Engineer: The target is dihydroneopterin aldolase: MQSLLSHPSLMDCRRLFLRDYEVWINIGVHDFEKKGEQRVLINVDLYIPLAVSTPKDDELDEVVDYDFIRRTIGLRVKQGHIHLQETLCDDILALMLAHPRVRAARVSTEKPDVYPDCDAVGCEVFGIAEPK

The starting design is a 93-residue minibinder: GINLDYDKMSNREVNFVVLIQQIAKYAFAEEEGQDMGLDALEYAKGEYKEILEEGEEYLEENPDSEAYEQFKEMVEYGKEIYKLLEKQVKANQ

The predicted pose of the binder on its target:
């Protein structure tokens, strides 16, 4: 997963990321997917301005905690059955961009266990927070 | 509503506020026909309890925070939302 820190509008940001976060969730349109949870891998990049995320005293409250990412995903995936990866991906993106310290975010999801003849099927989205 | 000045908040305070606001929306987003019933409400209630406990601990440990009063107001708001979640769980049992 490539970083966007070389992008002119993100060069003054820190990339905080969650990589291959494994969740077991109710997702998919196929009948077998509606009968139980399946494994989904979630990747999130947050771009947060260095001005508000550079620690001076090595304390956790000086940075955006990646537990925020995990908790936000957890709350979203428990909201009943999700039909499309696009819906999950877009909803996580919107939740990340709603954070007042997040300038941009990238979200991807993948289902590694759906098809026997490919490694996974997935969705990826990127967005920039609206000016505040 | 609570008037939040994010410029006075630490990142930990901002994270708490955002999570409380997200869960509040979740607490009111159940409808018949989506099967978002008891399981989703129980999960939200459990997460909300943990987050509130962390917020209360933060207030005890950080009485001199620049945003102390705003944060305290959000903790109190969160407690009221938790009571609503409890009612919704009971109503769906």
């Amino acid at each position: 997963m490539q970083s966007l820190l070389s992008h002119p509008s993100l060069m003054d940001c820190r990339r905080l990321f969650l990589r291959d976060y494994e969740v077991w969730i109710n997702i998919g349109v196929h009948d077998f997917e509606k009968k139980g949870e399946q494994r989904v891998l979630i990747n999130v990049d947050l771009y947060i301005p260095l001005a508000v995320s550079t620690p001076k005293d090595d304390e956790l409250d000086e940075v955006v905690d990646y537990d925020f990412i995990r908790r936000t995903i957890g709350l979203r995936v428990k909201q009943g059955h999700i039909h499309l990866q696009e819906t999950l991906c877009d909803d996580i993106l919107a939740l990340m961009l709603a954070h007042p310290r997040v300038r941009a975010a990238r979200v991807s999801t993948e289902k590694p266990d759906v098809y026997p003849d490919c490694d996974a099927v997935g969705c990826e989205v990127f967005g920039i927070a609206e000016p505040k | 509503g609570i008037n939040l000045d994010y410029d006075k908040m630490s990142n930990r305070e901002v994270n708490f506020v955002v999570l409380i606001q997200q869960i509040a929306k979740y607490a009111f987003a159940e409808e018949e026909g989506q099967d978002m019933g008891l399981d989703a409400l129980e999960y939200a209630k459990g997460e909300y309890k943990e987050i509130l406990e962390e917020g209360e601990e933060y207030l005890e440990e950080n009485p001199d925070s620049e945003a102390y009063e705003q944060f305290k107001e959000m903790v109190e708001y969160g407690k009221e939302i938790y009571k609503l979640l409890e009612k919704q769980v009971k109503a769906n049992q």

How does it sit?

Analyst: The binder's first helix runs along the target, with N11 against target residues 61 to 64, N15, V18 and L19 around target F68, and I23 and Y26 on target L75. The preceding loop meets target P100 and R101, while the second helix reaches target R71, L75 and K78. These structures and all effects on binding come from computation, not experiment. Each trial mutates the best binder so far, which is called the template.

Engineer: Binder N11 hydrogen-bonds to target V52, D61, E62 and R101, while A40, in the second helix, grazes target K78 and Q79. What does N11Y+A40S do?

Analyst: Predicted binding is essentially unchanged. Y11 packs more broadly but gives up the bonds to target E62 and R101, and S40 bonds to the target K78 backbone. Gains and losses may cancel, and the template stays.

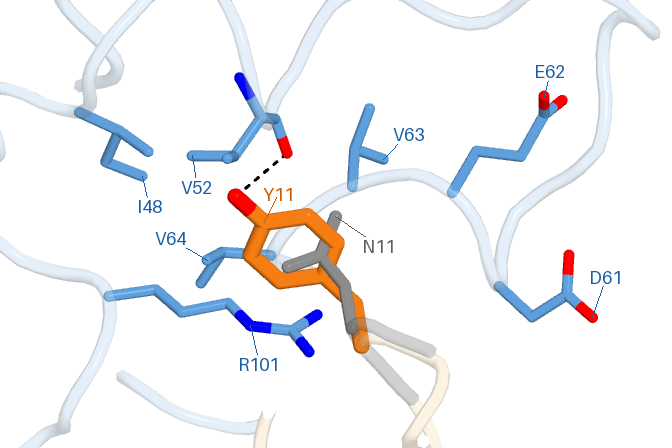
N11Y, with the old side chain gray, the new one orange and target residues, including V52, E62 and R101, blue. In every panel, a dashed line is a polar contact in that particular model; the text goes by what most predictions agree on, which may be fewer bonds.

Engineer: Binder M9 makes a backbone hydrogen bond to target R101, V14 rests on target H99, P100 and R101, and L19 on target F68 and R71. How about M9E+V14D+L19Y?

Analyst: It ranks worse and cannot be placed reliably. Burying a charge at binder position 14 could be costly, but the three mutations are not separated.

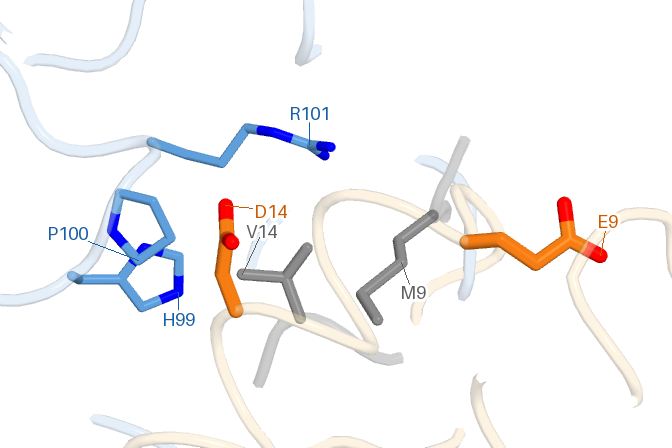
V14D and M9E laid onto the template's pose, beside target H99, P100 and R101.

Engineer: And R12Y+Y26W? Binder R12 touches target D61, and Y26 lies against target L75 and Q79.

Analyst: The ranking hardly moves. Y12 still meets target D61, and W26 adds target K78, so a larger ring brings no evident benefit in this pairing.

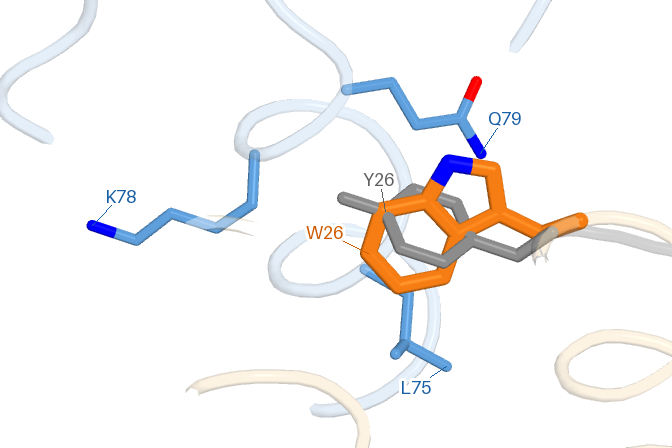
Y26W beside target L75, K78 and Q79.

Engineer: Binder M36, in a loop, touches target Q79, and Y43, in the second helix, covers target G74, L75 and K78. What about M36N+Y43F?

Analyst: Predicted binding stays level. Both replacements keep those contacts, suggesting that the ring at binder position 43 matters more than its hydroxyl.

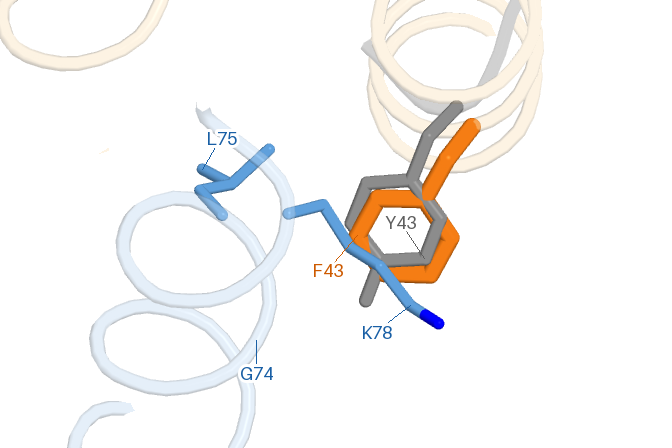
Y43F with target G74, L75 and K78.

Engineer: Binder Q22 hydrogen-bonds to target T72 and touches target L95, while E47 leans on target L75. What happens with Q22M+E47Q?

Analyst: It ranks about the same. M22 fits against target F68, T72 and L95, and Q47 only brushes target R71. Nonpolar packing may compensate for the lost hydrogen bond.

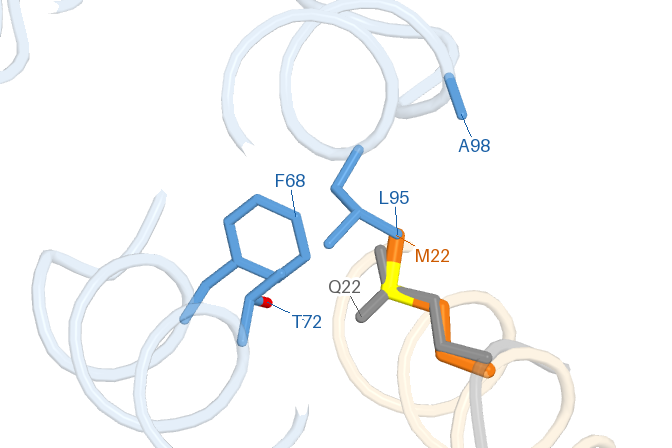
Q22M among target F68, T72 and L95.

Engineer: M9Q+L19Y changes the binder residues at target R101 and at target F68 and R71. How does it fare?

Analyst: Predicted binding is about unchanged. Q9 keeps the backbone bond, and Y19 adds a bond to the target F68 backbone. Tyrosine seems tolerated, which points to M9E or V14D in the earlier loss.

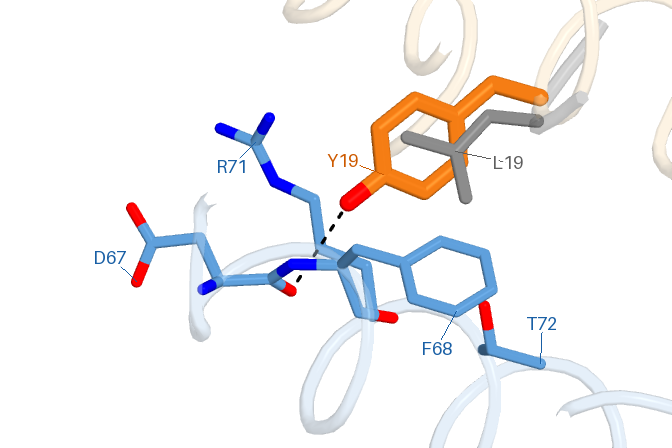
L19Y near target F68 and R71.

Engineer: What about L19M+A40L, with binder L19 on target F68 and R71, and A40 just reaching target K78 and Q79?

Analyst: There is no appreciable predicted change, so the starting design remains the template. M19 keeps both partners, and L40 settles against target L75, K78 and Q79. Extra contact need not improve a design.

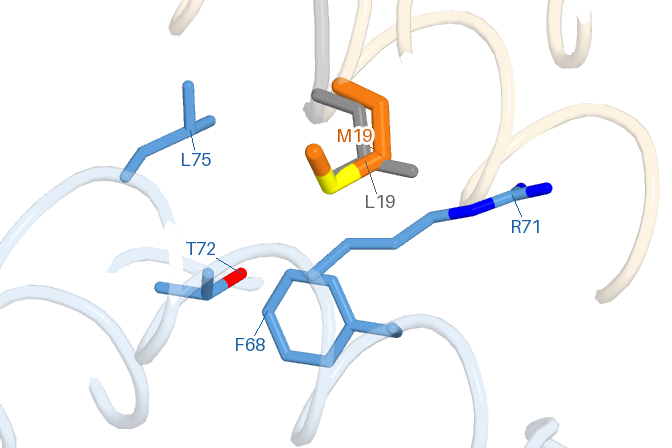
L19M with target F68, R71, T72 and L75.

Engineer: And M36F alone, where the binder's methionine touches target Q79?

Analyst: Predicted binding is improved, and M36F enters the template. F36 has the same partner. A rigid ring might lie better against target Q79, though the contacts alone do not explain the gain.

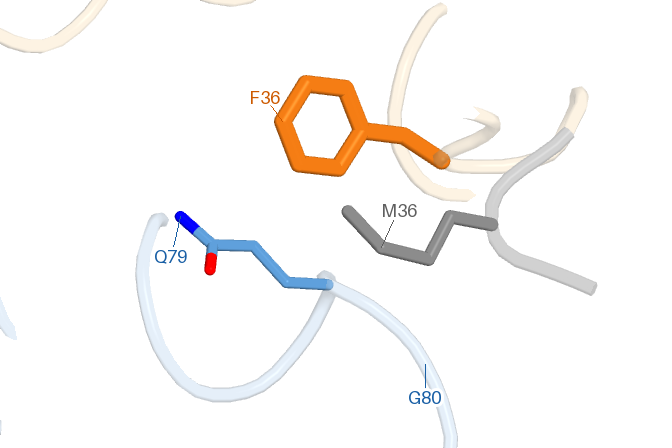
M36F beside target Q79 and G80.

Engineer: Binder A40 now rests against target K78. What does A40Q do?

Analyst: It is predicted to bind more weakly, although Q40 hydrogen-bonds to the backbones of target K78 and Q79. Binder I51 loses its contact with target R71. Serine and leucine are tolerated here in earlier pairs, so perhaps accommodating this long polar side chain shifts the second helix.

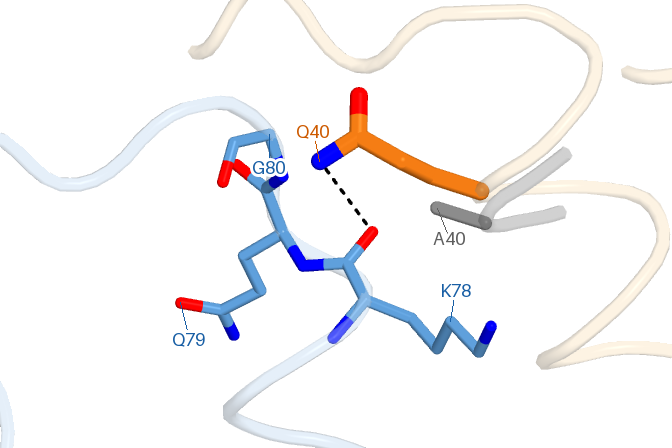
A40Q beside target K78, Q79 and G80.

Engineer: Binder Y58, in the second helix, scarcely reaches target D61. What about Y58Q?

Analyst: It ranks level with the template. Q58 has no persistent target contact, consistent with a peripheral position.

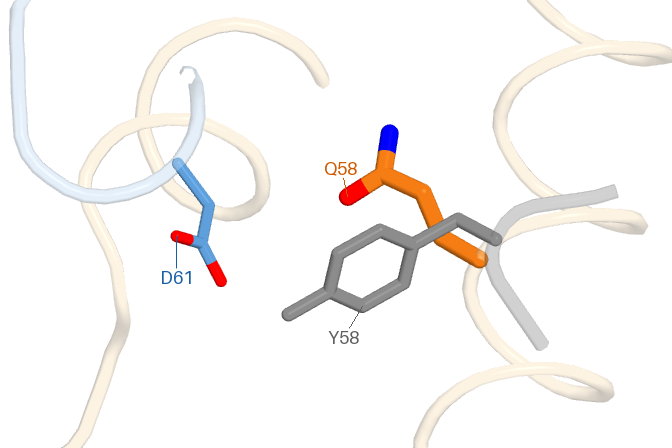
Y58Q and target D61.

Engineer: Binder E47 now forms a salt bridge with target R71, while M9 and R12 meet target R101 and D61. How does M9R+R12Y+E47R do?

Analyst: Predicted binding is far weaker, with no dependable pose. Arginines at binder positions 9 and 47 would both sit near target arginines, so repulsion is plausible, but no single mutation can be blamed.

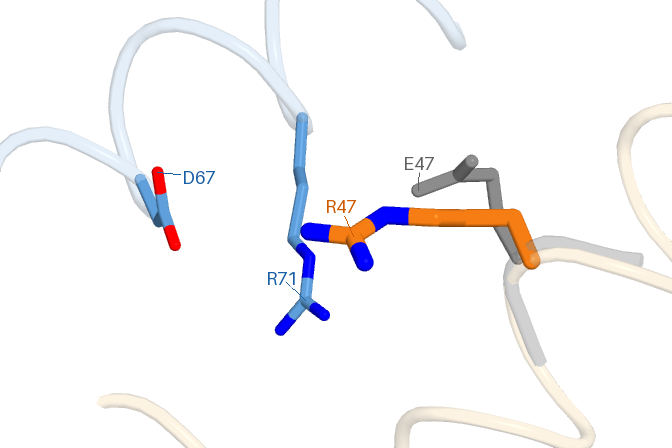
E47R laid onto the template's pose, near target D67 and R71.

Engineer: Binder Y26 lies on target L75 and Q79 and, in this template, hydrogen-bonds to both. What about Y26I?

Analyst: This is expected to enhance affinity and is carried forward. I26 loses those bonds and simply contacts target L75. A compact aliphatic group may suit that leucine better than tyrosine or tryptophan, and hydrogen bonds can add little when they merely replace bonds to water.

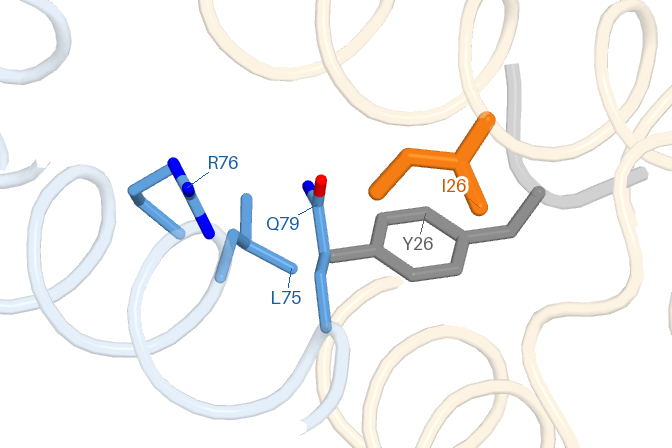
Y26I with target L75, R76 and Q79.

Engineer: And M9E+S10E+Q22E? Binder M9 bonds to target R101, its loop neighbour S10 skims target D61 and R101, and Q22 meets target T72 and L95.

Analyst: It ranks far worse, and its placement is uncertain. E22 would bring a charge beside nonpolar target L95, and E10 could repel target D61, but these are inferences about a combined change.

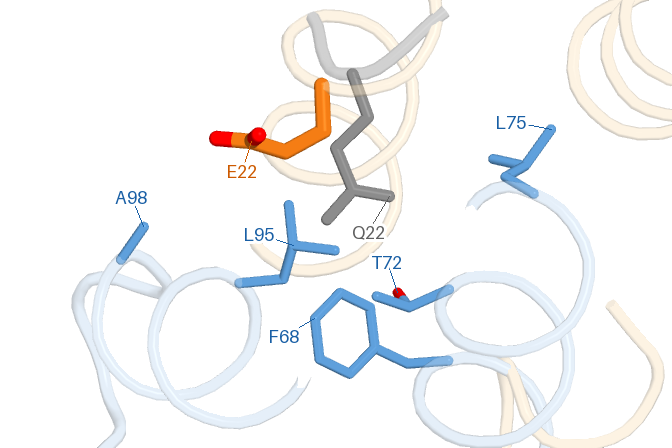
Q22E laid onto the template's pose, among target F68, T72, L75 and L95.

Engineer: What of R12K+Q22Y, with binder R12 on target D61 and Q22 bonded to target T72?

Analyst: The pair is predicted to bind more tightly, and both join the template. K12 stays on target D61. Y22 spreads over target T72, L75 and L95 and hydrogen-bonds to target Q79. That wider coverage may help, although it is not isolated from R12K.

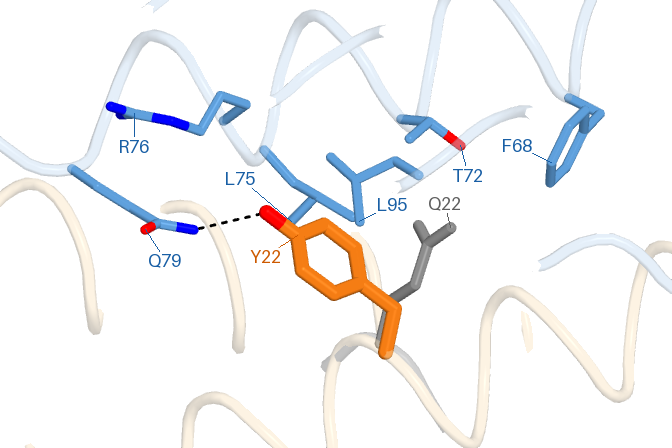
Q22Y among target T72, L75, Q79 and L95.

Engineer: K12R+F36M restores the binder's starting residues at target D61 and Q79. What follows?

Analyst: Predicted binding is much the same, so the template retains K12 and F36. Both contacts persist, and binder A40 gains one with target Q79. The advantage of F36 may depend on its surroundings or be offset here by K12R.

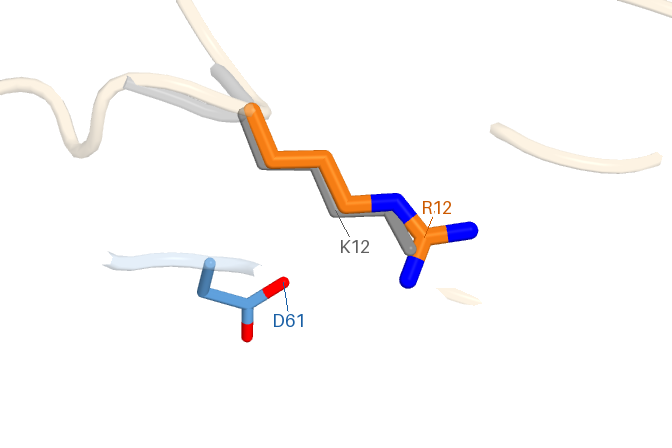
K12R beside target D61.

Engineer: Binder Y6, in the first loop, rests on target P100 and makes a backbone bond to target R101. E54 forms a salt bridge with target R71. What about Y6L+E54Q?

Analyst: Predicted binding is reduced. L6 keeps both interactions, while Q54 holds target R71 by a neutral hydrogen bond. Losing the charge pair may be the cost, though losing the ring could also matter.

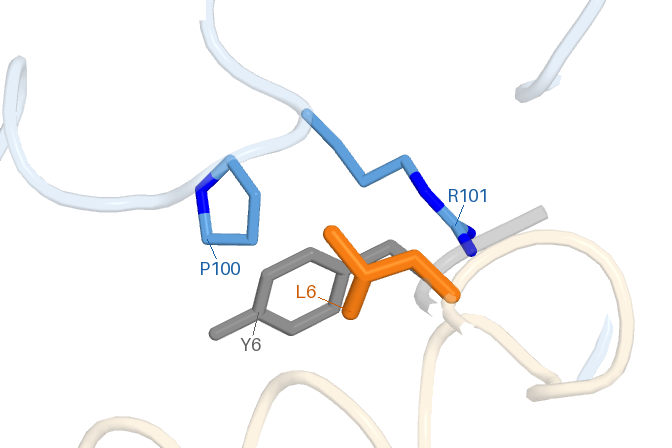
Y6L beside target P100 and R101.

Engineer: Binder F16 and Y48, in the first and second helices, have no lasting target contact, while Y22 meets target T72, L75, Q79 and L95. How does F16L+Y22Q+Y48L fare?

Analyst: It ranks better and becomes the template. Q22 regains its bond to target T72, and binder I26 reaches target Q79. L16 only grazes target R71, and L48 stays off the interface. The contacts give no clear explanation; the leucines might alter how the binder's helices fit together.

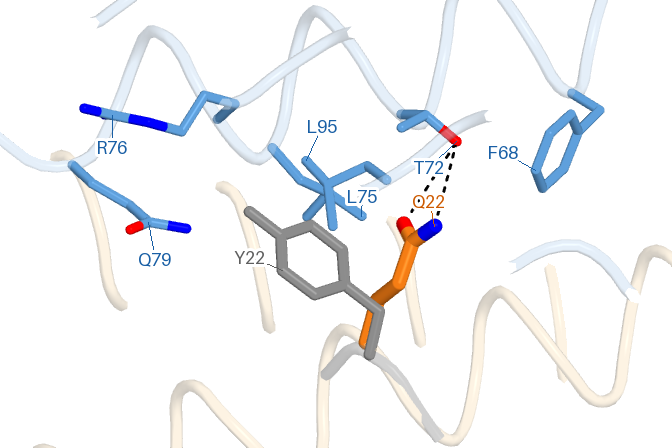
Y22Q with target T72, L75, Q79 and L95.

Engineer: With binder I26 now against target L75 and Q79, what does I26Y do?

Analyst: It is expected to reduce affinity, even though Y26 recovers hydrogen bonds to target Q79 and the L75 backbone. Isoleucine outranks tyrosine in both backgrounds, supporting the idea that shape matters more here than those bonds.

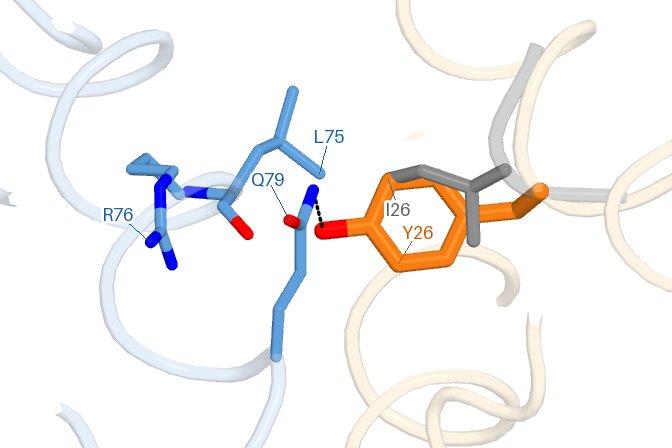
I26Y beside target L75, R76 and Q79.

Engineer: And Y6L+V18K+E47L? Binder Y6 sits on target P100, V18 nestles among target F68, H99 and P100, and E47 meets target R71 and L75.

Analyst: Predicted binding is greatly reduced, and no trustworthy pose emerges. K18 would push a charge into a largely nonpolar site, and L47 cannot form the salt bridge. Either could contribute, as could Y6L.

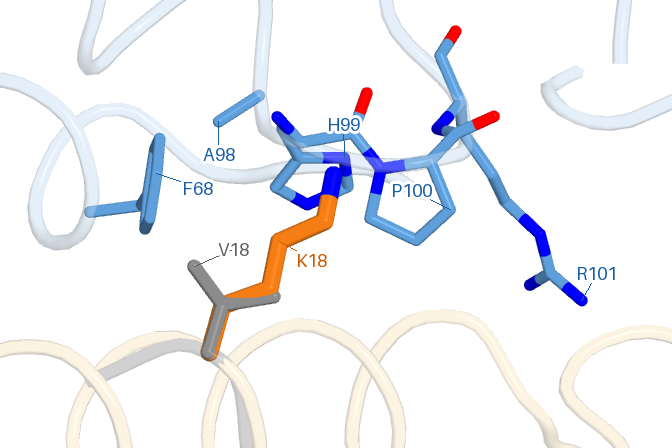
V18K laid onto the template's pose, among target F68, H99 and P100.

Engineer: Which design is best overall?

Analyst: The one carrying R12K+F16L+Y26I+M36F+Y48L, which ranks far better than the start and has a confidently predicted interface: GINLDYDKMSNKEVNLVVLIQQIAKIAFAEEEGQDFGLDALEYAKGELKEILEEGEEYLEENPDSEAYEQFKEMVEYGKEIYKLLEKQVKANQ

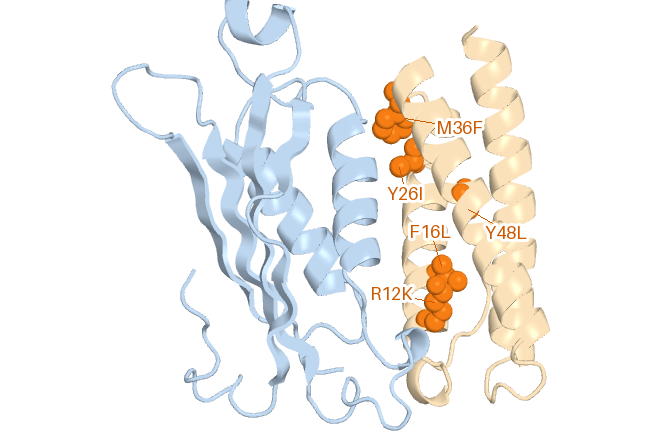
The final complex, with the target pale blue, the binder pale orange and side chains that differ from the start as orange spheres.

Engineer: What does this target want from a binder?

Analyst: The predictions favor a nonpolar stripe along the first helix: binder V14 and V18 by target P100, L19 on target F68, and I23 and I26 on target L75. Isoleucine over tyrosine at position 26 is the best-supported choice. Binder position 43 accepts tyrosine or phenylalanine, and phenylalanine at 36 can help against target Q79.

Polar contacts flank that stripe. Binder N11 bonds to the target backbone, N15 to target H99 and Q22 to target T72, although position 22 also accepts methionine or tyrosine. The backbone at binder positions 6 and 9 holds target R101, and acidic E47, E50 and E54 pair with target R71.

The predictions disfavor glutamine at binder position 40. They also disfavor combinations that put charges at 14, 18 or 22, or remove a salt bridge to target R71, though those effects are not isolated. Close nonpolar fit with matched charges alongside appears more useful than extra hydrogen bonds.